The target is a bacterial protein containing an HNH domain. Its binding site spans strands and neighbouring helices, mixing hydrophobic side chains with acidic and basic ones. The binder is a 122-residue nanobody. Every complex here is a model, and every binding outcome is a prediction drawn from it.

Target sequence: MFASPEREAGMIGEYECELCERIVGEVTKHHLIPRTRHSNKKNKKEFDRTEVRTRLALFCRPCHKQVHAVLTEKQLERDYNTLDFLKEHEEIAKFIAWIKTKPAGTQVTVRTNKKKGR

Starting nanobody: EVQLQASGGGFVQPGGSLRLSCAASGSLLRVGVVGWFRQAPGKEREFVSAIELVGGSESYYADSVKGRFTISRDNSKNTVYLQMNSLRAEDTATYYCAPASQLYGRDREDYWGQGTQVTVSS

Structure prediction before any mutation:
Amino acid sequence: MFASPEREAGMIGEYECELCERIVGEVTKHHLIPRTRHSNKKNKKEFDRTEVRTRLALFCRPCHKQVHAVLTEKQLERDYNTLDFLKEHEEIAKFIAWIKTKPAGTQVTVRTNKKKGR
Amino acid sequence: EVQLQASGGGFVQPGGSLRLSCAASGSLLRVGVVGWFRQAPGKEREFVSAIELVGGSESYYADSVKGRFTISRDNSKNTVYLQMNSLRAEDTATYYCAPASQLYGRDREDYWGQGTQVTVSS
Repeated sequence: MFASPEREAGMIGEYECELCERIVGEVTKHHLIPRTRHSNKKNKKEFDRTEVRTRLALFCRPCHKQVHAVLTEKQLERDYNTLDFLKEHEEIAKFIAWIKTKPAGTQVTVRTNKKKGR
Repeated sequence: EVQLQASGGGFVQPGGSLRLSCAASGSLLRVGVVGWFRQAPGKEREFVSAIELVGGSESYYADSVKGRFTISRDNSKNTVYLQMNSLRAEDTATYYCAPASQLYGRDREDYWGQGTQVTVSS
């Protein structure tokens, strides 16, 4: 089981989720380059080491969970390392369109794409 | 979507100072991190500095500017600043600011918008 984003300490307040754009009471930090890959040799070559640590977005927990259910850390690092790229992913875009119609606090069952071995 | 606009560039002698501004079209609370980047003619765009706007307010600097540049913010004006001191000819570039969540570390020029020109020359 992938480590859940729900283990990340959340920031309580009034925030806009950067993925779904709903106003929510809690967001977590999503590392666009996963922390387990920050010291990877490719990251050092492709991104400034300090810059990698700054590549953050603020997601509500359902959005954060959905991103990690759909995409592997390698895919996140290589192909979906910006918010715009994430929003262009077919499954992520469908989820965003759906969840944007729901009130904050709507209970959401996160679905996983088991073909992500790619 | 929060739009960021860089301004404050100009012509300055070596050793001089400039302060760049990055004004947001909406609340900075909608942006987790703002970054500054620069591109000189014939060179790749490079990271300069960044500031976390939510949480601990941590600041980051590329080695080439550490000790000379200071990033800060004024939430009441929805603006991030880059104070550039002890400027050198090598700092001549177009400077851009952008949300780190939408930073285009790939070569997508249409995402960077307008920058502000800083020219350091005697």

Numbering runs sequentially along each chain, with no antibody scheme. At the start, CDR1 meets target E16 and L56, CDR2 reaches target K29 and L58, and CDR3 touches target E18, A57 and L83. Framework residues F47 and Y60 rest on the helix carrying target T50 and T54. Mutations are always in the binder, and each variant is built on and compared with the baseline, the best design so far.

## Variant 1

In G32→N/L103→R/G105→F, the original CDR1 glycine grazes target E18 and L58, while the two CDR3 residues have no stable partner. The set is expected to weaken binding and is dropped. No reliable pose emerges, so contacts cannot explain the loss.

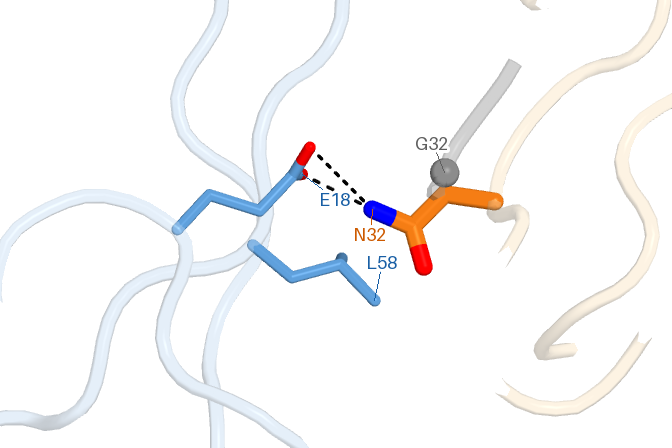
G32→N near target E18 and L58, with the old side chain gray, the new one orange and target residues blue. Throughout, dashed lines are the polar contacts of just the one model drawn; the text goes by what most predictions agree on, which may be fewer bonds.

## Variant 2

R30→L/A100→V/S101→R replaces an arginine salt-bridged to target E16, an alanine brushing target T54, and a serine that hydrogen-bonds to target E18 and lies against A57 and L83. Owing to these mutations, the modelled complex weakens sharply, and the baseline stays. The pose is uncertain, but removing polar partners for both glutamates may be costly.

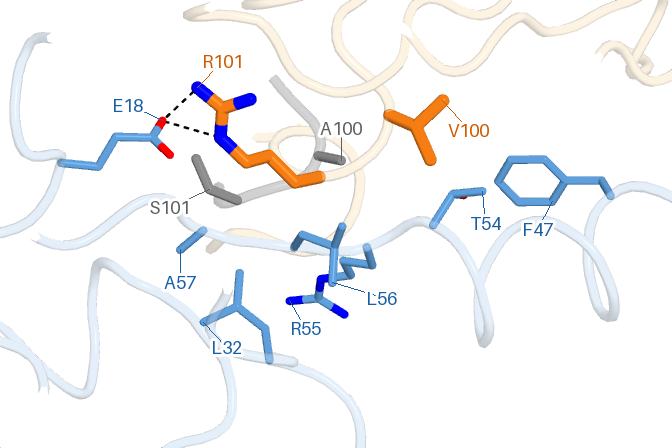
S101→R and A100→V near target E18, T54 and A57.

## Variant 3

A50→V/Y104→L/Y111→W alters a CDR2 alanine resting on target T54, a CDR3 tyrosine skimming target T82, and another with no lasting contact. In silico, the trio should greatly lower affinity, so it is discarded. Without a dependable pose, the cause stays open.

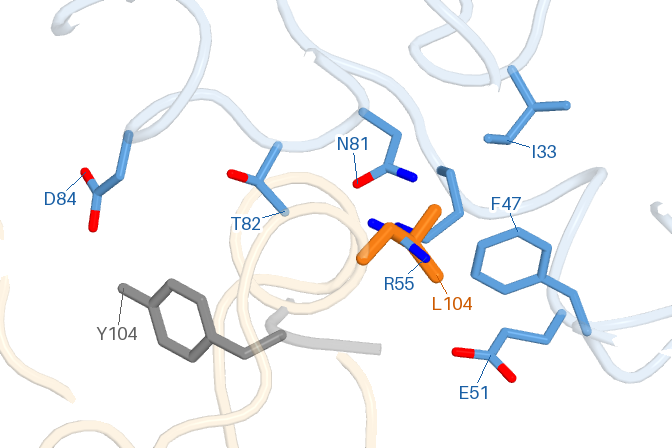
Y104→L, laid onto the earlier pose, near target E51, R55 and T82.

## Variant 4

E52→D/A100→P/D107→R changes a CDR2 glutamate that pairs with target K29 and leans on L56, the alanine beside target T54, and a CDR3 aspartate with no regular partner. When you put these into the binder, predicted affinity rises, and this becomes the baseline.

The shorter D52 keeps the salt bridge to target K29, P100 sits against target T54 and R55, and R107 pairs with target D84. Binder Y104 also gains a hydrogen bond to target E51, and the binder's R106 backbone gains one to target D84. Proline may stiffen CDR3 while the charge reversal suits an acidic neighbour, though neither effect is isolated.

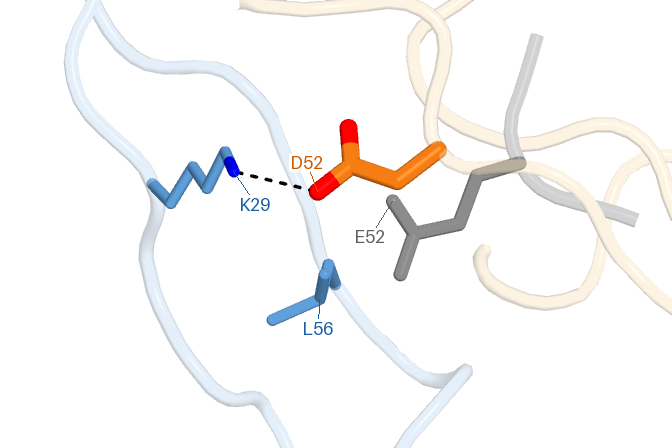
E52→D beside target K29 and L56.

## Variant 5

D52→N/P100→A/Y104→P replaces the aspartate paired with target K29, the proline on target T54 and R55, and the tyrosine contacting target E51 and R55. The combination is expected to weaken binding and is not kept. The binder shifts, and all three new residues only graze the target. Neutral asparagine cannot form a salt bridge and proline lacks tyrosine's hydroxyl, so lost polar contacts plausibly add to poorer packing.

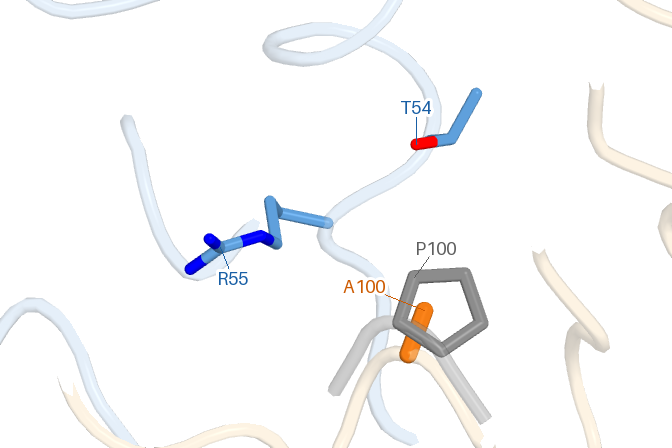
P100→A beside target T54 and R55.

## Variant 6

L29→T/V33→T/S101→P involves a CDR1 leucine at the edge of target E14 and Y15, a valine on target L56, and the serine bonded to target E18. Owing to these changes, the predicted complex becomes much weaker, and they are dropped. No pose is trustworthy, although threonine brings polarity to a hydrophobic contact and proline cannot donate a hydrogen bond.

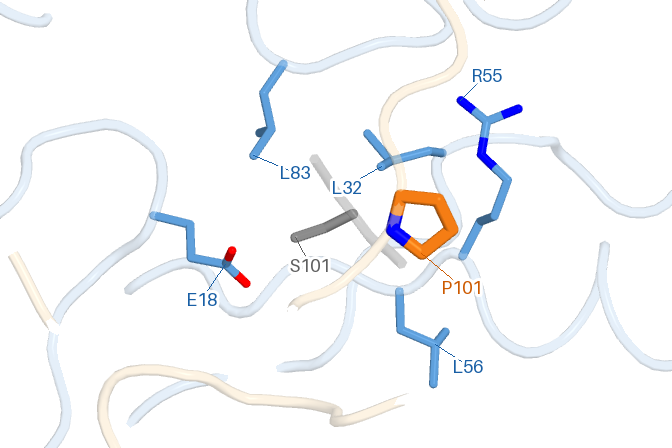
S101→P, laid onto the earlier pose, near target E18, L56 and L83.

## Variant 7

P100→A/R107→G removes the ring lying on target T54 and R55 and the arginine paired with target D84. In silico, the pair should lower affinity, so the baseline stands. A100 makes only glancing contact, G107 has no stable partner, and the hydrogen bonds from binder Y104 and R106 disappear. Binder R108 takes over the salt bridge to target D84, which suggests that looser packing or loop shape matters more here than charge.

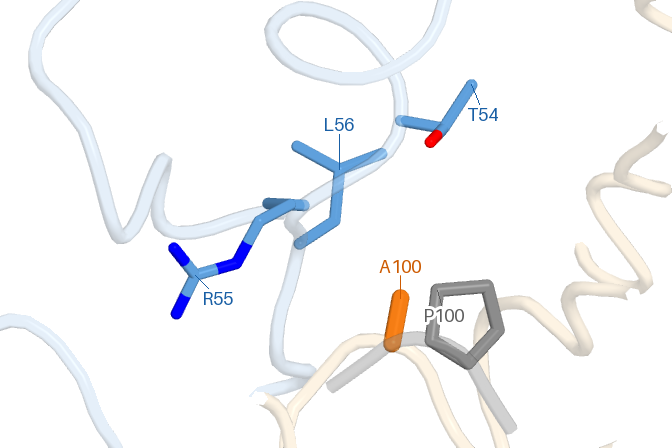
P100→A near target T54, R55 and L56.

## Variant 8

R30→W/G32→A changes two CDR1 residues, an arginine lying against target E16 and a glycine just reaching target L58. With both in the binder, computed affinity rises, and they carry forward. W30 spreads over target Y15, E16 and I23, while the methyl of A32 meets target L56 and L58. Better coverage of the strands' hydrophobic surface probably helps.

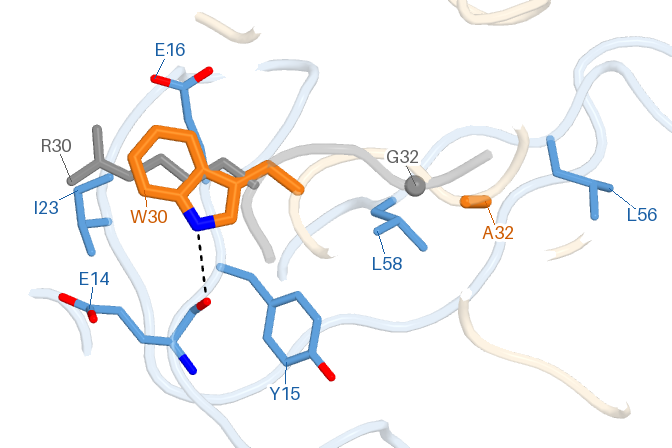
R30→W and G32→A near target Y15, E16, I23, L56 and L58.

## Variant 9

V54→G/S101→E/R108→I replaces a CDR2 valine on target L58, the serine contacting target E18 and A57, and an arginine now paired with target D84. The set is expected to weaken binding severely and is discarded. G54 hardly reaches the target and I108 has no steady partner. E101 gains a salt bridge to target R55 and a hydrogen bond to the target's L83 backbone, but these apparently cannot repay the lost contacts with target E18, L58 and D84.

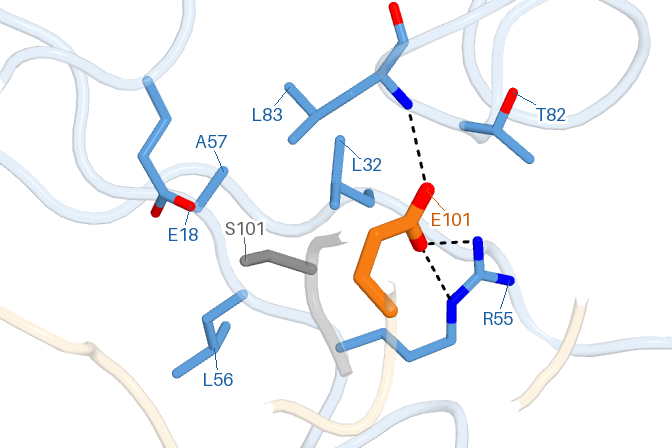
S101→E among target E18, R55, T82 and L83.

## Variant 10

V33→F/V54→W enlarges two valines, the first on target T54 and L56 and the second on target L58. Owing to this pair, the modelled complex weakens greatly, and the baseline stays. F33 keeps the same partners, and W54 reaches target M11, K29, L58 and the A9 backbone. However, the binder moves and its A32 leaves both target leucines, suggesting that the rings are too bulky for the existing fit.

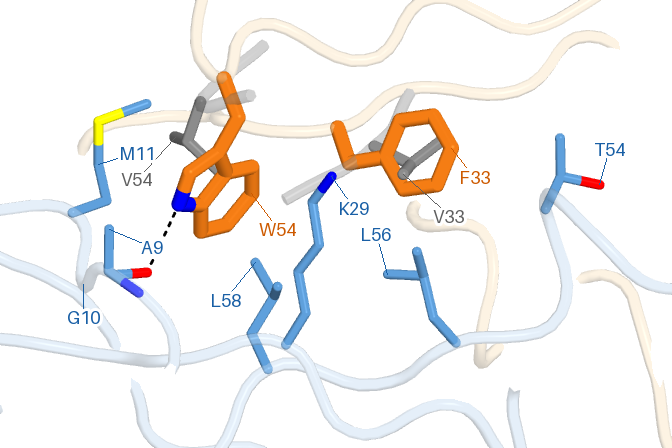
V54→W and V33→F, with the old binder laid onto the new pose, near target M11, K29, L56 and L58.

## Variant 11

L29→K/V31→I/S101→A changes a leucine currently without a partner, a valine skimming target E18 and L58, and the serine bonded to target E18. In silico, these should lower affinity substantially, and none is kept. Binder K29 pairs with target E14, I31 remains peripheral, and A101 contacts target L83, including through a backbone hydrogen bond. Losing the hydroxyl that engages target E18 is a plausible cause, though it is not tested alone.

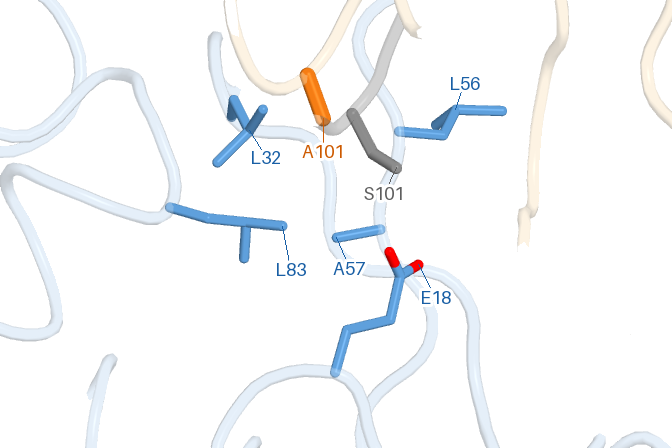
S101→A near target E18, A57 and L83.

## Variant 12

S101→T/L103→D/R107→L replaces that same serine, a leucine brushing target R55 and T82, and an arginine now resting on target F85. When you put these into the binder, predicted affinity falls, so the baseline is unchanged. Despite its hydroxyl, T101 contacts target L32 and L83 instead of E18. L107 finds no partner, and D103 lies near target E51, where like charges probably repel.

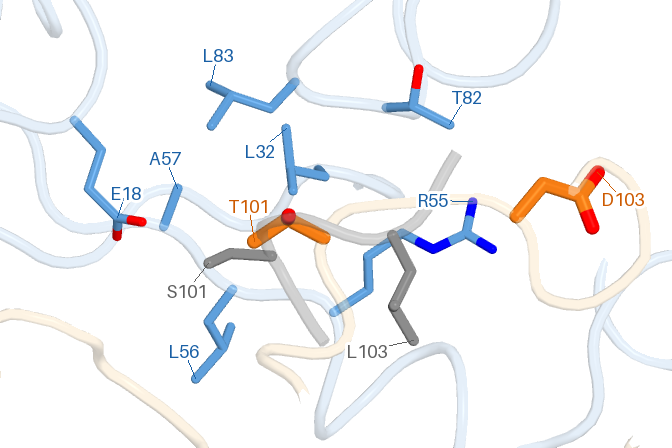
S101→T and L103→D near target E18, R55 and L83.

## Variant 13

A32→T/V33→L/R106→H enlarges the CDR1 pair covering target T54, L56 and L58, and swaps an arginine with no consistent contact. This is expected to weaken binding markedly and is dropped. The binder repositions, with L33 on both target leucines, T32 only skimming target Y15 and L58, and H106 unengaged. Extra bulk in CDR1 may prevent a close fit.

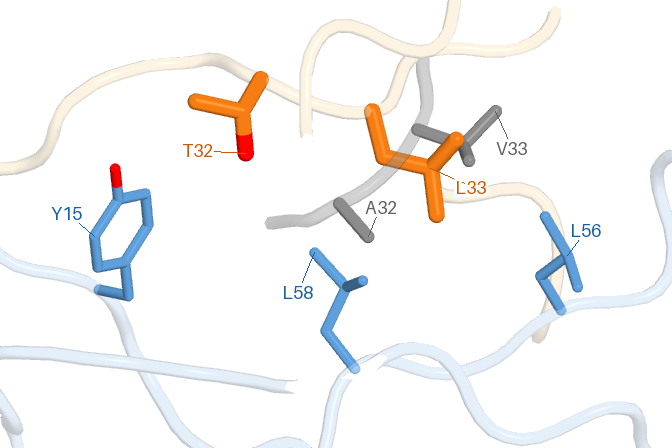
A32→T and V33→L, with the old binder laid onto the new pose, near target Y15, L56 and L58.

## Variant 14

W30→Y/A32→L/Q102→K changes the tryptophan over target Y15, E16 and I23, the alanine on target L56 and L58, and a glutamine grazing target E18 and L83. Owing to these mutations, the computed complex weakens, and they are not kept. In a shifted pose, Y30 bonds backbone to backbone with target E14, both new CDR1 residues touch target Y15, and K102 has no partner. Binder positions 32 and 33 both leave target L56, perhaps because leucine needs more room than alanine.

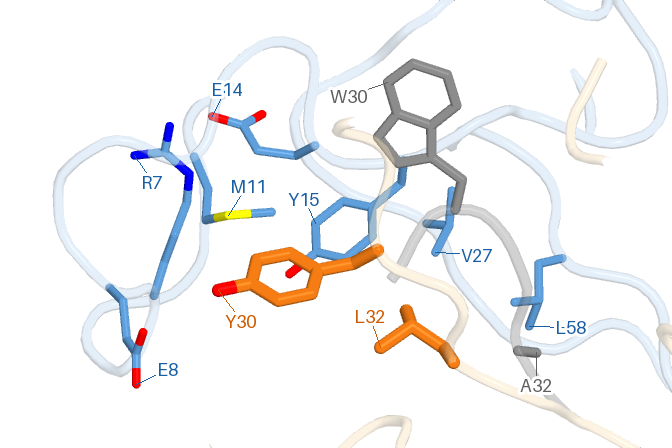
W30→Y and A32→L, with the old binder laid onto the new pose, near target E14, Y15 and L58.

## Variant 15

W30→R/S57→T removes the tryptophan from target Y15, E16 and I23 and alters a CDR2 serine with no lasting contact. In silico, this should leave affinity about the same, and the baseline is retained. R30 forms a salt bridge with target E16, while T57 stays unengaged. Charge pairing seems able to substitute for aromatic packing here, hinting that A32 contributes to the gain in variant 8.

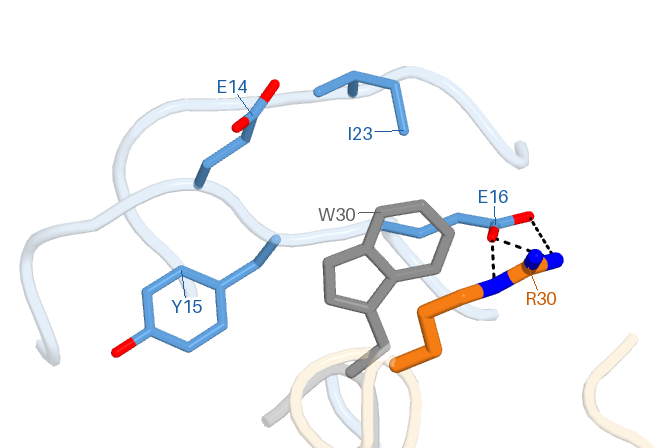
W30→R near target Y15, E16 and I23.

## Variant 16

V54→I/P100→N/S101→Y replaces the valine on target L58, the proline on target T54 and R55, and the serine at target E18 and A57. With these in the binder, predicted affinity falls steeply, and the variant is discarded. There is no credible pose to inspect, but a freer loop and a large ring in serine's place could both disturb CDR3.

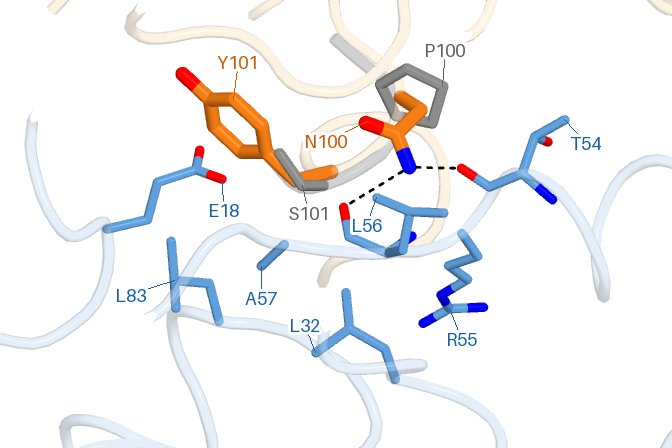
S101→Y and P100→N near target E18, T54, R55 and A57.

## Variant 17

A50→L/L53→T/R108→G changes the alanine on target T54, a CDR2 leucine with no stable partner, and the arginine paired with target D84. The set is expected to improve binding and becomes the baseline.

L50 still rests on target T54, while T53 and G108 make no steady contact. The pose shifts: binder L29 meets target I23, binder W30 bonds to the target's E14 backbone, and binder A32 trades target L56 and L58 for Y15. The larger L50 may seat the binder better against the helix, but the contacts do not single out a cause.

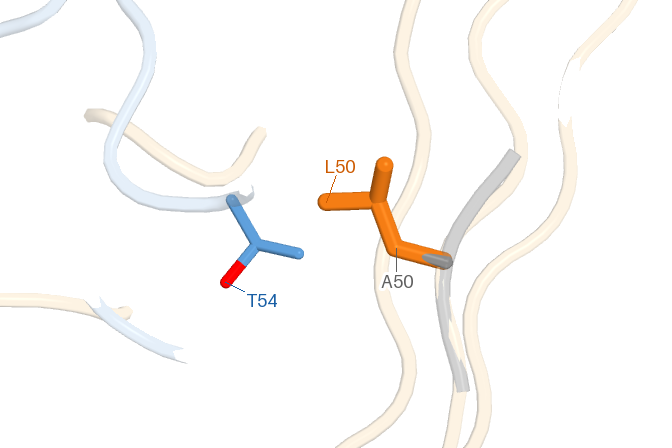
A50→L beside target T54, with the old binder laid onto the new pose.

## Variant 18

W30→E/V33→L/D52→T replaces the tryptophan at target E14 and Y15, the valine now on target L58, and the aspartate paired with target K29. Owing to these changes, the modelled complex weakens greatly, so the baseline stays. As the binder moves, L33 touches target L56 and L58, T52 disengages, and binder E58 picks up target K29. E30 only grazes target E14 and E16, and an acid probably suits those neighbours poorly.

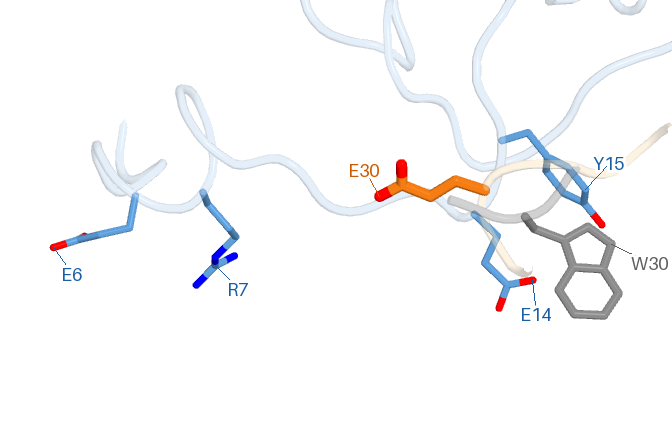
W30→E near target E14 and Y15.

## Variant 19

L29→G/V33→T/P99→L alters the leucine on target I23, the valine on target L58, and a CDR3 proline just touching target E18. In silico, these should lower affinity drastically, and they are dropped. The pose cannot be resolved, though stripping hydrophobic surface from CDR1 is a reasonable suspect.

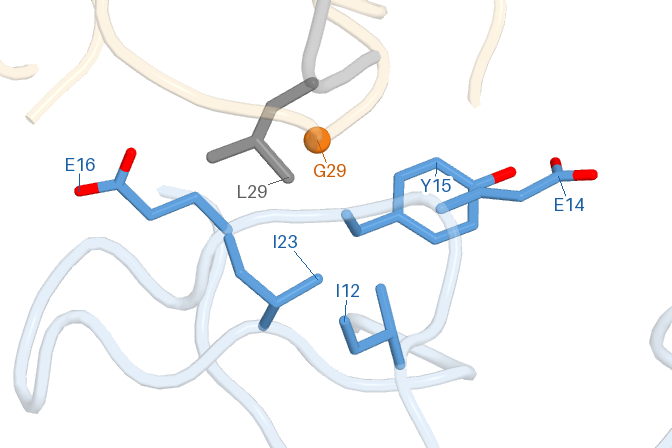
L29→G near target Y15 and I23.

## What the target wants

The best design is variant 17, which carries R30→W/G32→A/A50→L/E52→D/L53→T/A100→P/D107→R/R108→G. It is predicted to bind far better than the start, with moderate confidence in the modelled interface.

Final nanobody: EVQLQASGGGFVQPGGSLRLSCAASGSLLWVAVVGWFRQAPGKEREFVSLIDTVGGSESYYADSVKGRFTISRDNSKNTVYLQMNSLRAEDTATYYCAPPSQLYGRRGEDYWGQGTQVTVSS

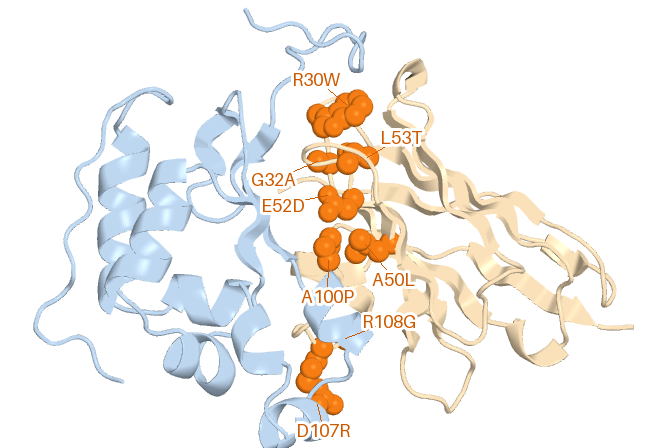
The whole final complex, with the target pale blue, the binder pale orange and side chains that differ from the start as orange spheres.

Because mutations come in groups, these preferences are inferences. The predictions favor hydrophobic coverage of the target's strands, with binder L29 on target I23, W30 and A32 on target Y15, and compact valines at binder positions 33 and 54 on target L58. Arginine at binder position 30 is a comparable option in the earlier pose. Binder F47, L50 and Y60 cover the helix around target T54.

They also favor an acid at binder position 52 for target K29, proline at 100 against target L56, and serine at 101 for the hydrogen bond to target E18. Binder Y104 supplies both a ring and a hydroxyl around target E51, T54 and R55. A CDR3 arginine pairs with target D84, a role that falls to R106 in the final model.

The predictions argue against replacing binder S101 or V33, since every variant that does so fares worse. They also disfavor side chains larger than alanine at binder position 32, bulky rings or glycine at 54, neutral residues at 52, and acids facing target E14, E16 or E51.